# A nanobody against a Roadblock/LAMTOR2 domain

The surface this nanobody covers consists of an N-terminal helix rich in aromatic side chains, together with the neighbouring strands and a short polar loop. It belongs to a Roadblock/LAMTOR2 domain-containing protein from a Thorarchaeota archaeon.

Target sequence: MESAIGRQWYQLYENNPKLQAFAVIKDSEVVWQTENWNLVDDASDLLKAQKSASSKVSAAGTKYKRVTSNEDSYVATASKEKGHLLMARINTNSWTIALAEASSVPELAMVDLMRTALILKSNVK

Starting nanobody sequence: QVQLQESGGGLVQPGGSLRLSCAASGFALSNARMYWVRQAPEKGLEWVSTINRDGSKKYYKDSVKGRFTVSRDNAKNTLYLQMNSLKPEDAAQYYCATLEYTGLKVKLYRGQGTQVTVSS

The predicted pose of the binder on its target:
Amino acid sequence: MESAIGRQWYQLYENNPKLQAFAVIKDSEVVWQTENWNLVDDASDLLKAQKSASSKVSAAGTKYKRVTSNEDSYVATASKEKGHLLMARINTNSWTIALAEASSVPELAMVDLMRTALILKSNVK
Amino acid sequence: QVQLQESGGGLVQPGGSLRLSCAASGFALSNARMYWVRQAPEKGLEWVSTINRDGSKKYYKDSVKGRFTVSRDNAKNTLYLQMNSLKPEDAAQYYCATLEYTGLKVKLYRGQGTQVTVSS
Repeated sequence: MESAIGRQWYQLYENNPKLQAFAVIKDSEVVWQTENWNLVDDASDLLKAQKSASSKVSAAGTKYKRVTSNEDSYVATASKEKGHLLMARINTNSWTIALAEASSVPELAMVDLMRTALILKSNVK
Repeated sequence: QVQLQESGGGLVQPGGSLRLSCAASGFALSNARMYWVRQAPEKGLEWVSTINRDGSKKYYKDSVKGRFTVSRDNAKNTLYLQMNSLKPEDAAQYYCATLEYTGLKVKLYRGQGTQVTVSS
């Protein structure tokens, strides 16, 4: 599991270098996160925000306003160059989470993140 | 400044062995998860192996498991890939790589690579 997640983050970043941070959450717990982004205290609130389609959410000290969400995704944007928070479902209880820099087009970054989540389905239960 | 330099590639016959080296400078190898990746003509970049910071966990692509061994010598700041029982499908440019984080800035470091050619 951990090896597969680290490998997929490397591949994801290589294909989209505007991504700044990455994590996987399962059952409200961080399973894996990049060294520069600590979501341990945010994991439960992130999942609640996606489930409730919350208009806002905080992660690692930054506040984001929801742009769009559905059963399998959550996209939110912070003001003033603080970037985009992206969530894509892996399985019933597991999610990829990423931070994209402000210059990203969040819809395009989500395509990359959703592809990563699909690849991880066999490695994260 | 971080630099990675691969060496040890060459031409071998099927069933042969090669040992690749990756010399790191500008950072301590012991602080980084390291990757071996490869690229063959008309193929995308393919993951081969991962080793964690202290070498206690090593991971391999299924097609190389049992034939390749990744290792590190932190005193020499060098990463290795021992490749045994080489097959034509292993022919590729091999790179070592790592990601460095400074705040929300991410940098990918990858060397120039070393060529492995398997004659058949």

All structures and binding effects here are computed, and none has been tested by experiment. Residues are numbered sequentially along each chain, not by an antibody scheme.

At the start, binder Tyr35, Val37, Ala97, Leu99 and Leu108 surround target Tyr10, while CDR3 extends over target Trp9, Tyr13, Gln20 and the loop around Asn36. Each round mutates the parent, the best design so far.

## Round 1: p.Val106Ser

The computed reading of p.Val106Ser is a probable large loss in affinity. In the parent, this CDR3 valine rests against target Tyr13 and Gln20, and its backbone hydrogen-bonds to Tyr13. The variant cannot be placed reliably on the target, perhaps because small, polar serine offers too little nonpolar surface to the tyrosine ring. Valine stays.

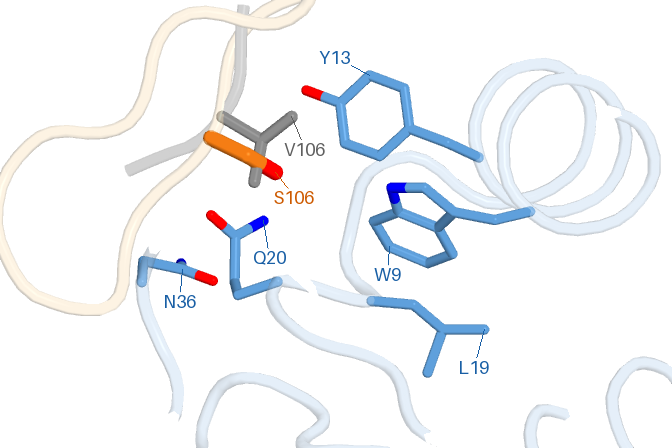
The p.Val106Ser site beside target Trp9, Tyr13 and Gln20, with the old side chain gray, the new one orange and target residues blue. Dashes in these pictures mark polar contacts in a single prediction; the text counts only contacts that most of the models share.

## Round 2: p.Tyr59Asn/p.Leu99Asp/p.Gly103Arg

The predicted outcome of p.Tyr59Asn/p.Leu99Asp/p.Gly103Arg for target engagement is a large loss. The parent's CDR2 Tyr59 meets target Ser3; in CDR3, Leu99 nestles among target Trp9, Tyr10 and Tyr13, and the Gly103 backbone hydrogen-bonds to target Asn36. No dependable pose emerges. Burying a carboxylate among aromatic rings is plausibly costly, though the three effects cannot be separated. The parent stands.

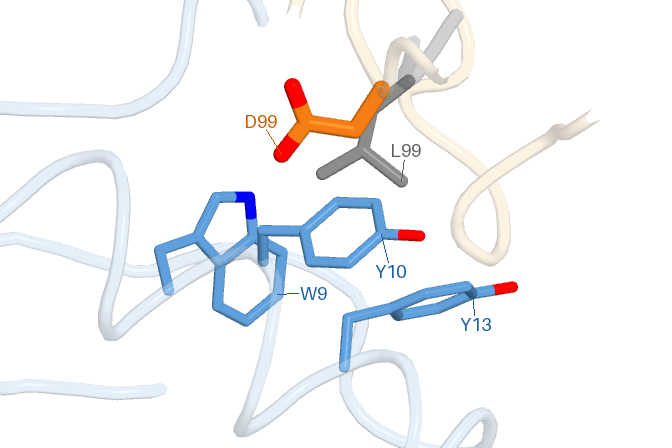
The p.Leu99Asp mutation, laid onto the parent's pose, with target Trp9, Tyr10 and Tyr13.

## Round 3: p.Tyr59Trp/p.Val106Tyr

In mutant p.Tyr59Trp/p.Val106Tyr, modelled target binding is greatly diminished. Both binder side chains grow, one facing target Ser3 and the other target Tyr13 and Gln20. A tyrosine may overfill the space that valine occupies, but the binding geometry is uncertain and the tryptophan could share the blame. Neither is kept.

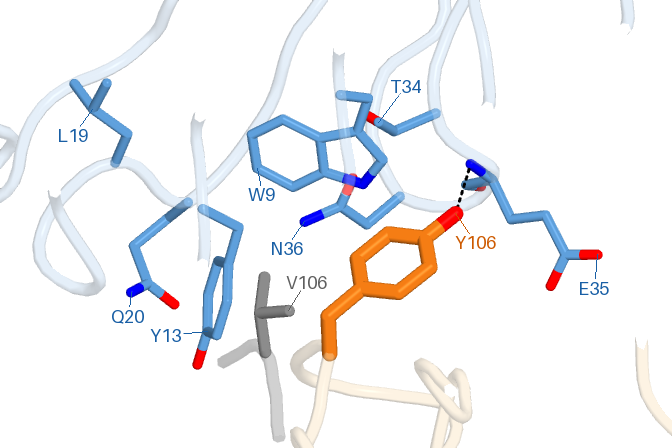
The p.Val106Tyr site with target Trp9, Tyr13, Gln20 and Asn36.

## Round 4: p.Arg33Glu/p.Tyr101Phe/p.Val106Ile

It seems from the prediction that the p.Arg33Glu/p.Tyr101Phe/p.Val106Ile variant binds less strongly than the parent. The mutations reverse a peripheral CDR1 charge, remove the hydroxyl of CDR3 Tyr101 and enlarge residue 106. In the parent, Tyr101 hydrogen-bonds to target Trp9 and lies along target Thr34, Glu35 and Asn36. Loss of that bond is a reasonable suspect, although there is no trustworthy pose to check. The set is discarded.

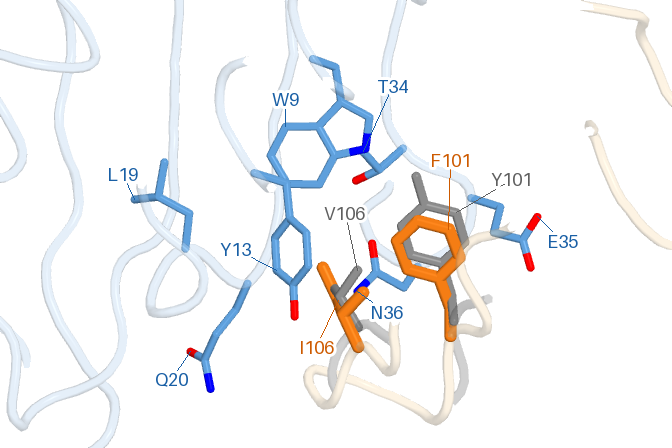
The p.Val106Ile/p.Tyr101Phe sites with target Trp9, Tyr13, Gln20 and Thr34 to Asn36.

## Round 5: p.Arg33Glu

With p.Arg33Glu, the binder may well bind more avidly, according to the model. The arginine only grazes target Glu2, Gly6 and Trp32, and the glutamate grazes Gly6 alone. The notable change lies in CDR2, where binder Arg53 gains a salt bridge to target Glu35. Replacing a positive charge in the adjacent loop may help Arg53 settle there. The mutation is carried forward.

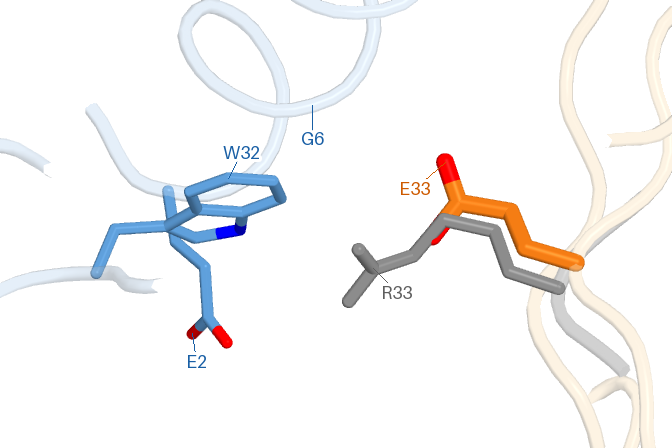
The p.Arg33Glu site with target Glu2, Gly6 and Trp32.

## Round 6: p.Leu104Thr

Owing to p.Leu104Thr, the complex is predicted to weaken sharply. The parent's CDR3 Leu104 leans on two strand residues of the target, Gln20 and Leu99. Threonine is shorter and more polar, and probably cannot cover the same patch. The variant finds no well-defined placement, and leucine is retained.

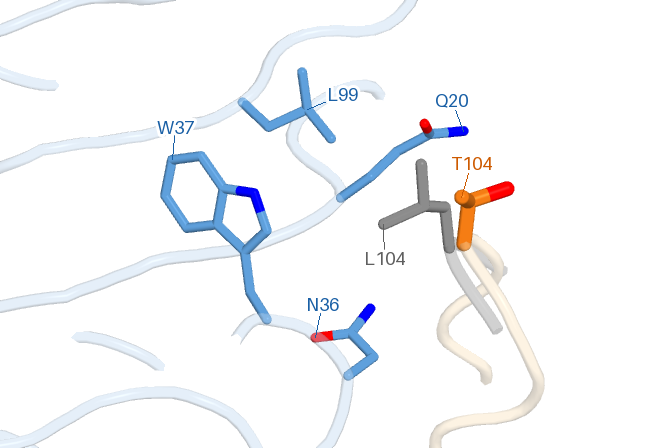
The p.Leu104Thr site with target Gln20, Asn36, Trp37 and Leu99.

## Round 7: p.Leu99Met/p.Leu108Lys

The modelled verdict on p.Leu99Met/p.Leu108Lys is probably a loss in affinity. Binder Met99 keeps the leucine's contacts with target Trp9, Tyr10 and Tyr13. Binder Lys108 still lies against target Tyr10 and Tyr13, and turns simple contact with Glu14 into a salt bridge. However, the bridge from binder Arg53 to target Glu35 disappears. That loss, or the cost of ordering two flexible side chains, may outweigh the new ion pair. The parent is unchanged.

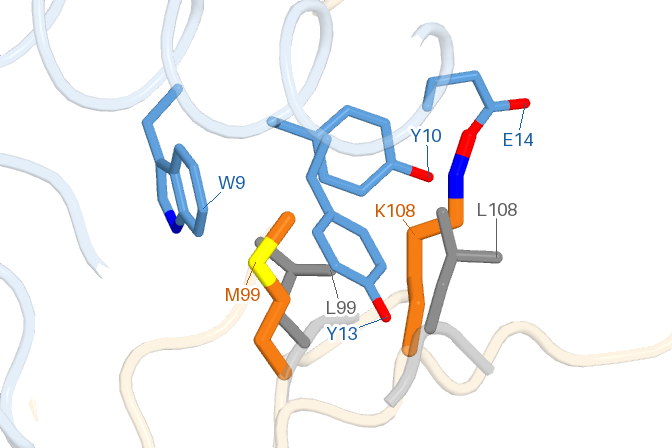
The p.Leu99Met/p.Leu108Lys sites with target Trp9, Tyr10, Tyr13 and Glu14.

## Round 8: p.Tyr35Arg/p.Leu99Asp

For engagement of the target, the computed outcome of p.Tyr35Arg/p.Leu99Asp is a severe loss. The parent's CDR1 Tyr35 flanks target Tyr10, and its Leu99 touches that ring along with Trp9 and Tyr13. Both positions become charged, and no credible complex results. As in round 2, the aromatic cluster probably cannot repay the cost of stripping water from charged groups. Both mutations are dropped.

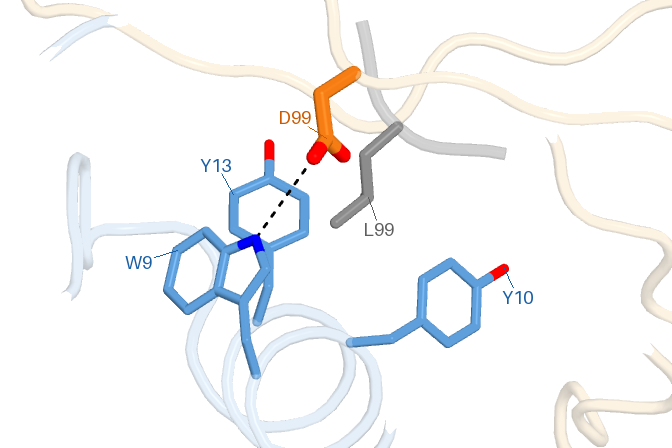
The p.Leu99Asp site with target Trp9, Tyr10 and Tyr13.

## Round 9: p.Asn52Ser/p.Tyr59Leu

Mutant p.Asn52Ser/p.Tyr59Leu shows enhanced predicted binding. In CDR2, Asn52 has no lasting target contact, whereas Ser52 brushes target Ser3. Binder Leu59 keeps the tyrosine's contact with Ser3 and adds target Ala4. The smaller pair may fit the start of the helix more closely, though neither can be credited alone. Both join Glu33 in the new parent.

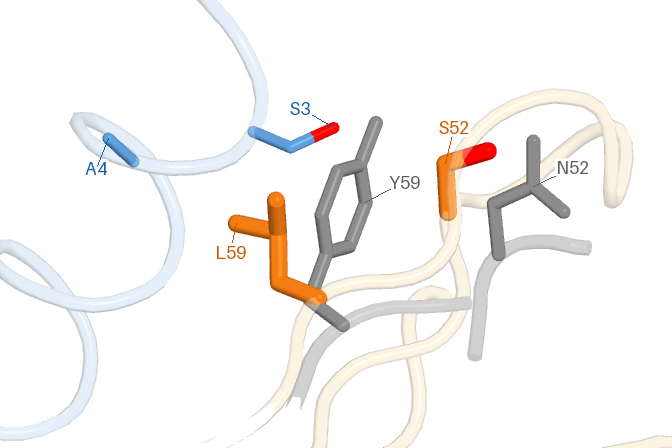
The p.Tyr59Leu/p.Asn52Ser sites with target Ser3 and Ala4.

## Round 10: p.Glu33Asn/p.Val106Met/p.Leu108Trp

The p.Glu33Asn/p.Val106Met/p.Leu108Trp variant appears, as modelled, to bind far less strongly than the parent. Binder Glu33 merely skims target Gly6 and Arg7, but Val106 and Leu108 both press on target Tyr13, and on Gln20 and Tyr10 respectively. A longer methionine and a bulky indole could crowd this region, though the variant's pose is too uncertain to show it. None is adopted.

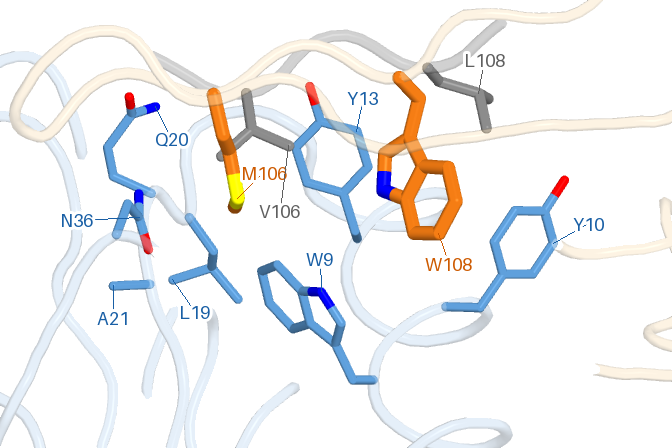
The p.Val106Met/p.Leu108Trp sites with target Trp9, Tyr10, Tyr13 and Gln20.

## Round 11: p.Met34Ser

With p.Met34Ser, the binder is expected to bind much less avidly. Neither residue at this CDR1 position makes steady contact with the target. Yet binder Tyr35 loses a hydrogen bond to the backbone of target Gly6, binder Leu59 leaves target Ala4, and binder Tyr101 leaves target Glu35, against which binder Arg53 now rests. This methionine usually points into a nanobody's core, so shrinking it may displace the loops. The parent is kept.

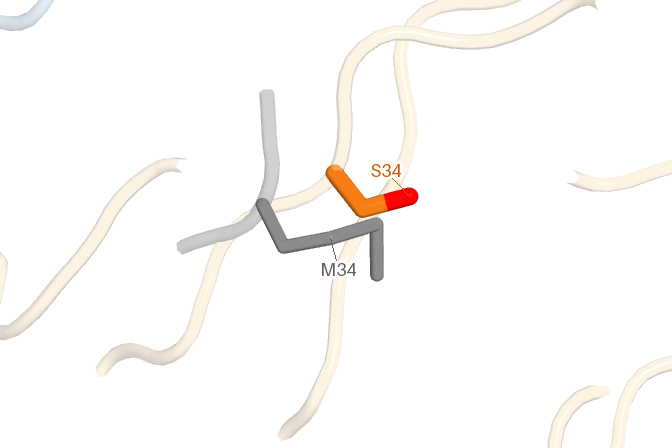
The p.Met34Ser site, with no target residue near enough to be drawn.

## Round 12: p.Ala28Pro/p.Val106Ile/p.Leu108Lys

Following p.Ala28Pro/p.Val106Ile/p.Leu108Lys, the complex is predicted to stay about as stable as before. CDR1 position 28 remains off the interface. Binder Ile106 preserves valine's contacts and also reaches target Trp9. Binder Lys108 forms a salt bridge with target Glu14 but gives up target Tyr10 and Tyr13, and binder Val37 also parts from Tyr10. Gains and losses appear to cancel, and the parent remains.

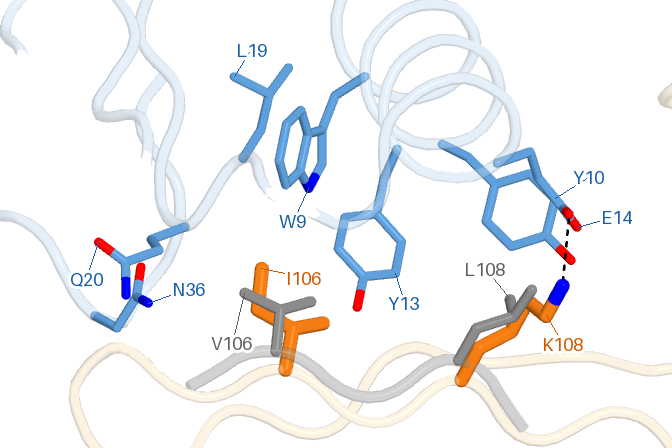
The p.Val106Ile/p.Leu108Lys sites with target Trp9, Tyr10, Tyr13, Glu14 and Gln20.

## Round 13: p.Tyr35Asn/p.Thr50Lys/p.Tyr101Ile

The prediction for p.Tyr35Asn/p.Thr50Lys/p.Tyr101Ile reads as a probable steep fall in affinity. Two binder tyrosines that combine packing with hydrogen bonding are removed: Tyr35, at target Gly6 and Tyr10, and Tyr101, between target Trp9 and the polar loop. CDR2 position 50 also gains a positive charge near target Arg7. Any of these could explain why no convincing pose is found, and all are set aside.

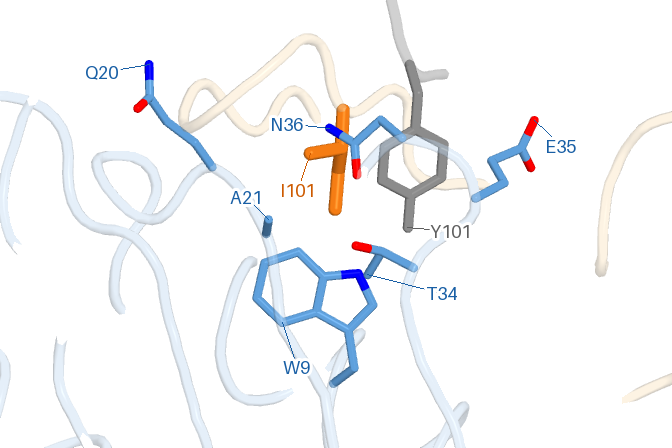
The p.Tyr101Ile mutation, laid onto the parent's pose, with target Trp9, Gln20 and Thr34 to Asn36.

## Round 14: p.Arg53Asn/p.Leu104Val

The expected result of p.Arg53Asn/p.Leu104Val for target engagement is a large loss. Binder residue 53 loses its light touch on target Glu35. Binder Val104 only grazes target Gln20 and Asn36 and no longer reaches target Leu99. Two backbone hydrogen bonds also go, from binder residue 104 to Gln20 and from binder Gly103 to Asn36. Together with round 6, this suggests that leucine's reach helps seat CDR3. The parent stands.

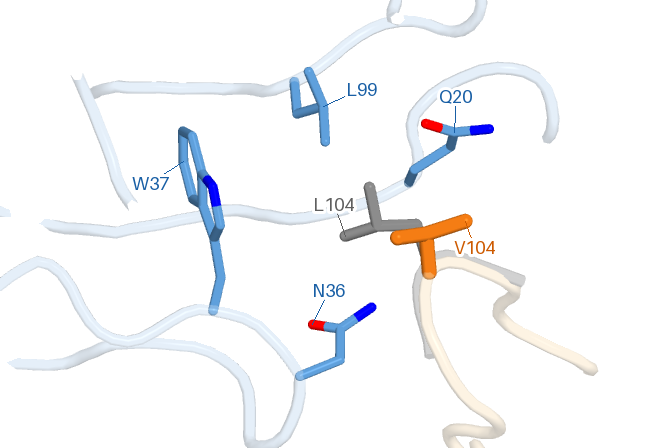
The p.Leu104Val site with target Gln20, Asn36, Trp37 and Leu99.

## Round 15: p.Met34Ser/p.Val106Ile/p.Leu108Lys

In mutant p.Met34Ser/p.Val106Ile/p.Leu108Lys, computed target binding is enhanced. Binder Ser34 stays clear of the target, but the pose shifts. Binder Ile106 adds target Trp9 to its contacts with Tyr13 and Gln20, while losing the backbone hydrogen bond to Tyr13. Binder Lys108 leaves target Tyr10, stays on Tyr13 and forms a salt bridge with Glu14.

Elsewhere, binder Trp47 gains target Tyr10, and binder Arg53 makes a backbone hydrogen bond to target Glu35. Against this, binder Glu33 approaches the like-charged Glu35, binder Tyr35 loses its bond to target Gly6, and binder Leu59 and Ala97 release target Ala4 and Tyr10 respectively.

On this same parent, Ser34 alone fares very poorly, and the CDR3 pair is neutral alongside Pro28. The effects therefore seem interdependent, perhaps because an altered core lets the new side chains seat differently. All three are carried forward.

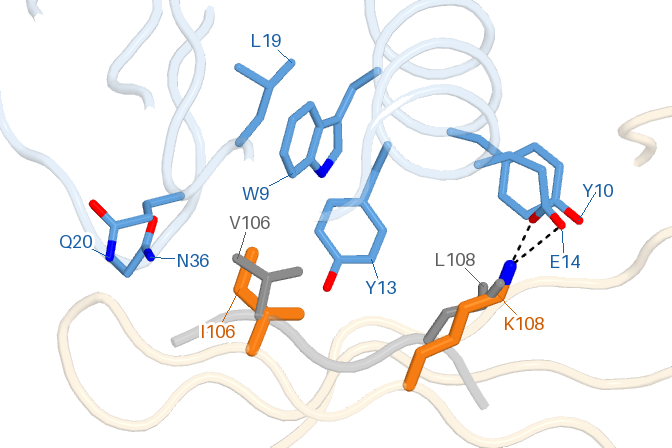
The p.Val106Ile/p.Leu108Lys sites among target Trp9, Tyr10, Tyr13, Glu14 and Gln20.

## Round 16: p.Ser52Lys

It seems from the model that the p.Ser52Lys variant binds less strongly than the parent. Where binder Ser52 just brushes target Glu35, lysine lies against target Trp32 and Glu35 and hydrogen-bonds to the backbone of target Gln33. Binder Lys57 also gains contact with target Glu2. These added contacts do not explain the decline. Serine stays.

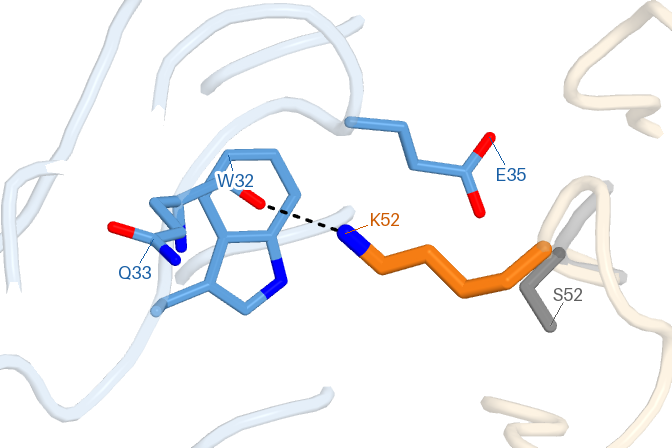
The p.Ser52Lys site with target Trp32, Gln33 and Glu35.

## Round 17: p.Leu59Tyr/p.Glu100Arg/p.Leu104Asp

With p.Leu59Tyr/p.Glu100Arg/p.Leu104Asp, the prediction is that the binder may well bind far less avidly. The parent's Leu59 contacts target Glu2 and Ser3, its CDR3 Glu100 has no stable target partner, and its Leu104 covers target Gln20 and Leu99. The variant has no reliable pose. A short, charged residue at 104 is the likeliest cause in view of round 6, but it is not isolated here. None is kept.

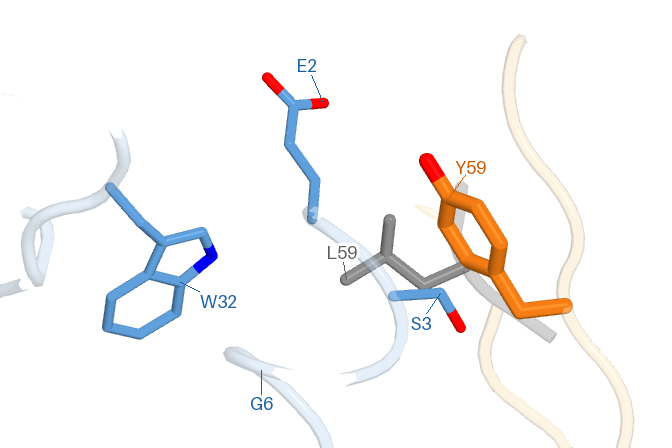
The p.Leu59Tyr site with target Glu2, Ser3, Gly6 and Trp32.

## What the target asks of a binder

The best design comes from round 15 and carries p.Arg33Glu/p.Met34Ser/p.Asn52Ser/p.Tyr59Leu/p.Val106Ile/p.Leu108Lys. It is predicted to bind far better than the starting nanobody, through a confidently modelled interface.

Final sequence: QVQLQESGGGLVQPGGSLRLSCAASGFALSNAESYWVRQAPEKGLEWVSTISRDGSKKLYKDSVKGRFTVSRDNAKNTLYLQMNSLKPEDAAQYYCATLEYTGLKIKKYRGQGTQVTVSS

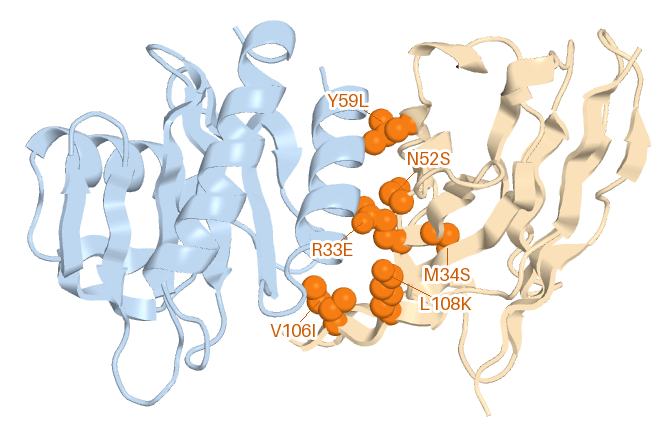
The whole final complex, with the target pale blue, the binder pale orange and side chains that differ from the start as orange spheres.

The predictions favor nonpolar cover for target Trp9, Tyr10 and Tyr13. Binder Tyr35, Val37 and Trp47 enclose Tyr10, while leucine at binder position 99 and valine or isoleucine at 106 fit the rest of the cluster. They also favor a full-length leucine at 104, reaching target Gln20 and Leu99. Binder Tyr101 and Gly103 supply hydrogen bonds to target Trp9 and Asn36, though neither is mutated alone.

At the rim, the favored design has glutamate in place of arginine at binder position 33, a small serine at 52 and leucine at 59. Binder Lys57 and Lys108 pair with target Glu2 and Glu14, although Lys108 is part of a gain only alongside Ser34 and Ile106.

The predictions disfavor serine at binder position 106, shorter or polar residues at 104, lysine at 52 and Ser34 on its own. On the less direct evidence of combined mutations, they also argue against charges at 35 or 99, long or aromatic side chains at 106, tryptophan at 108 and removal of the tyrosine at 101.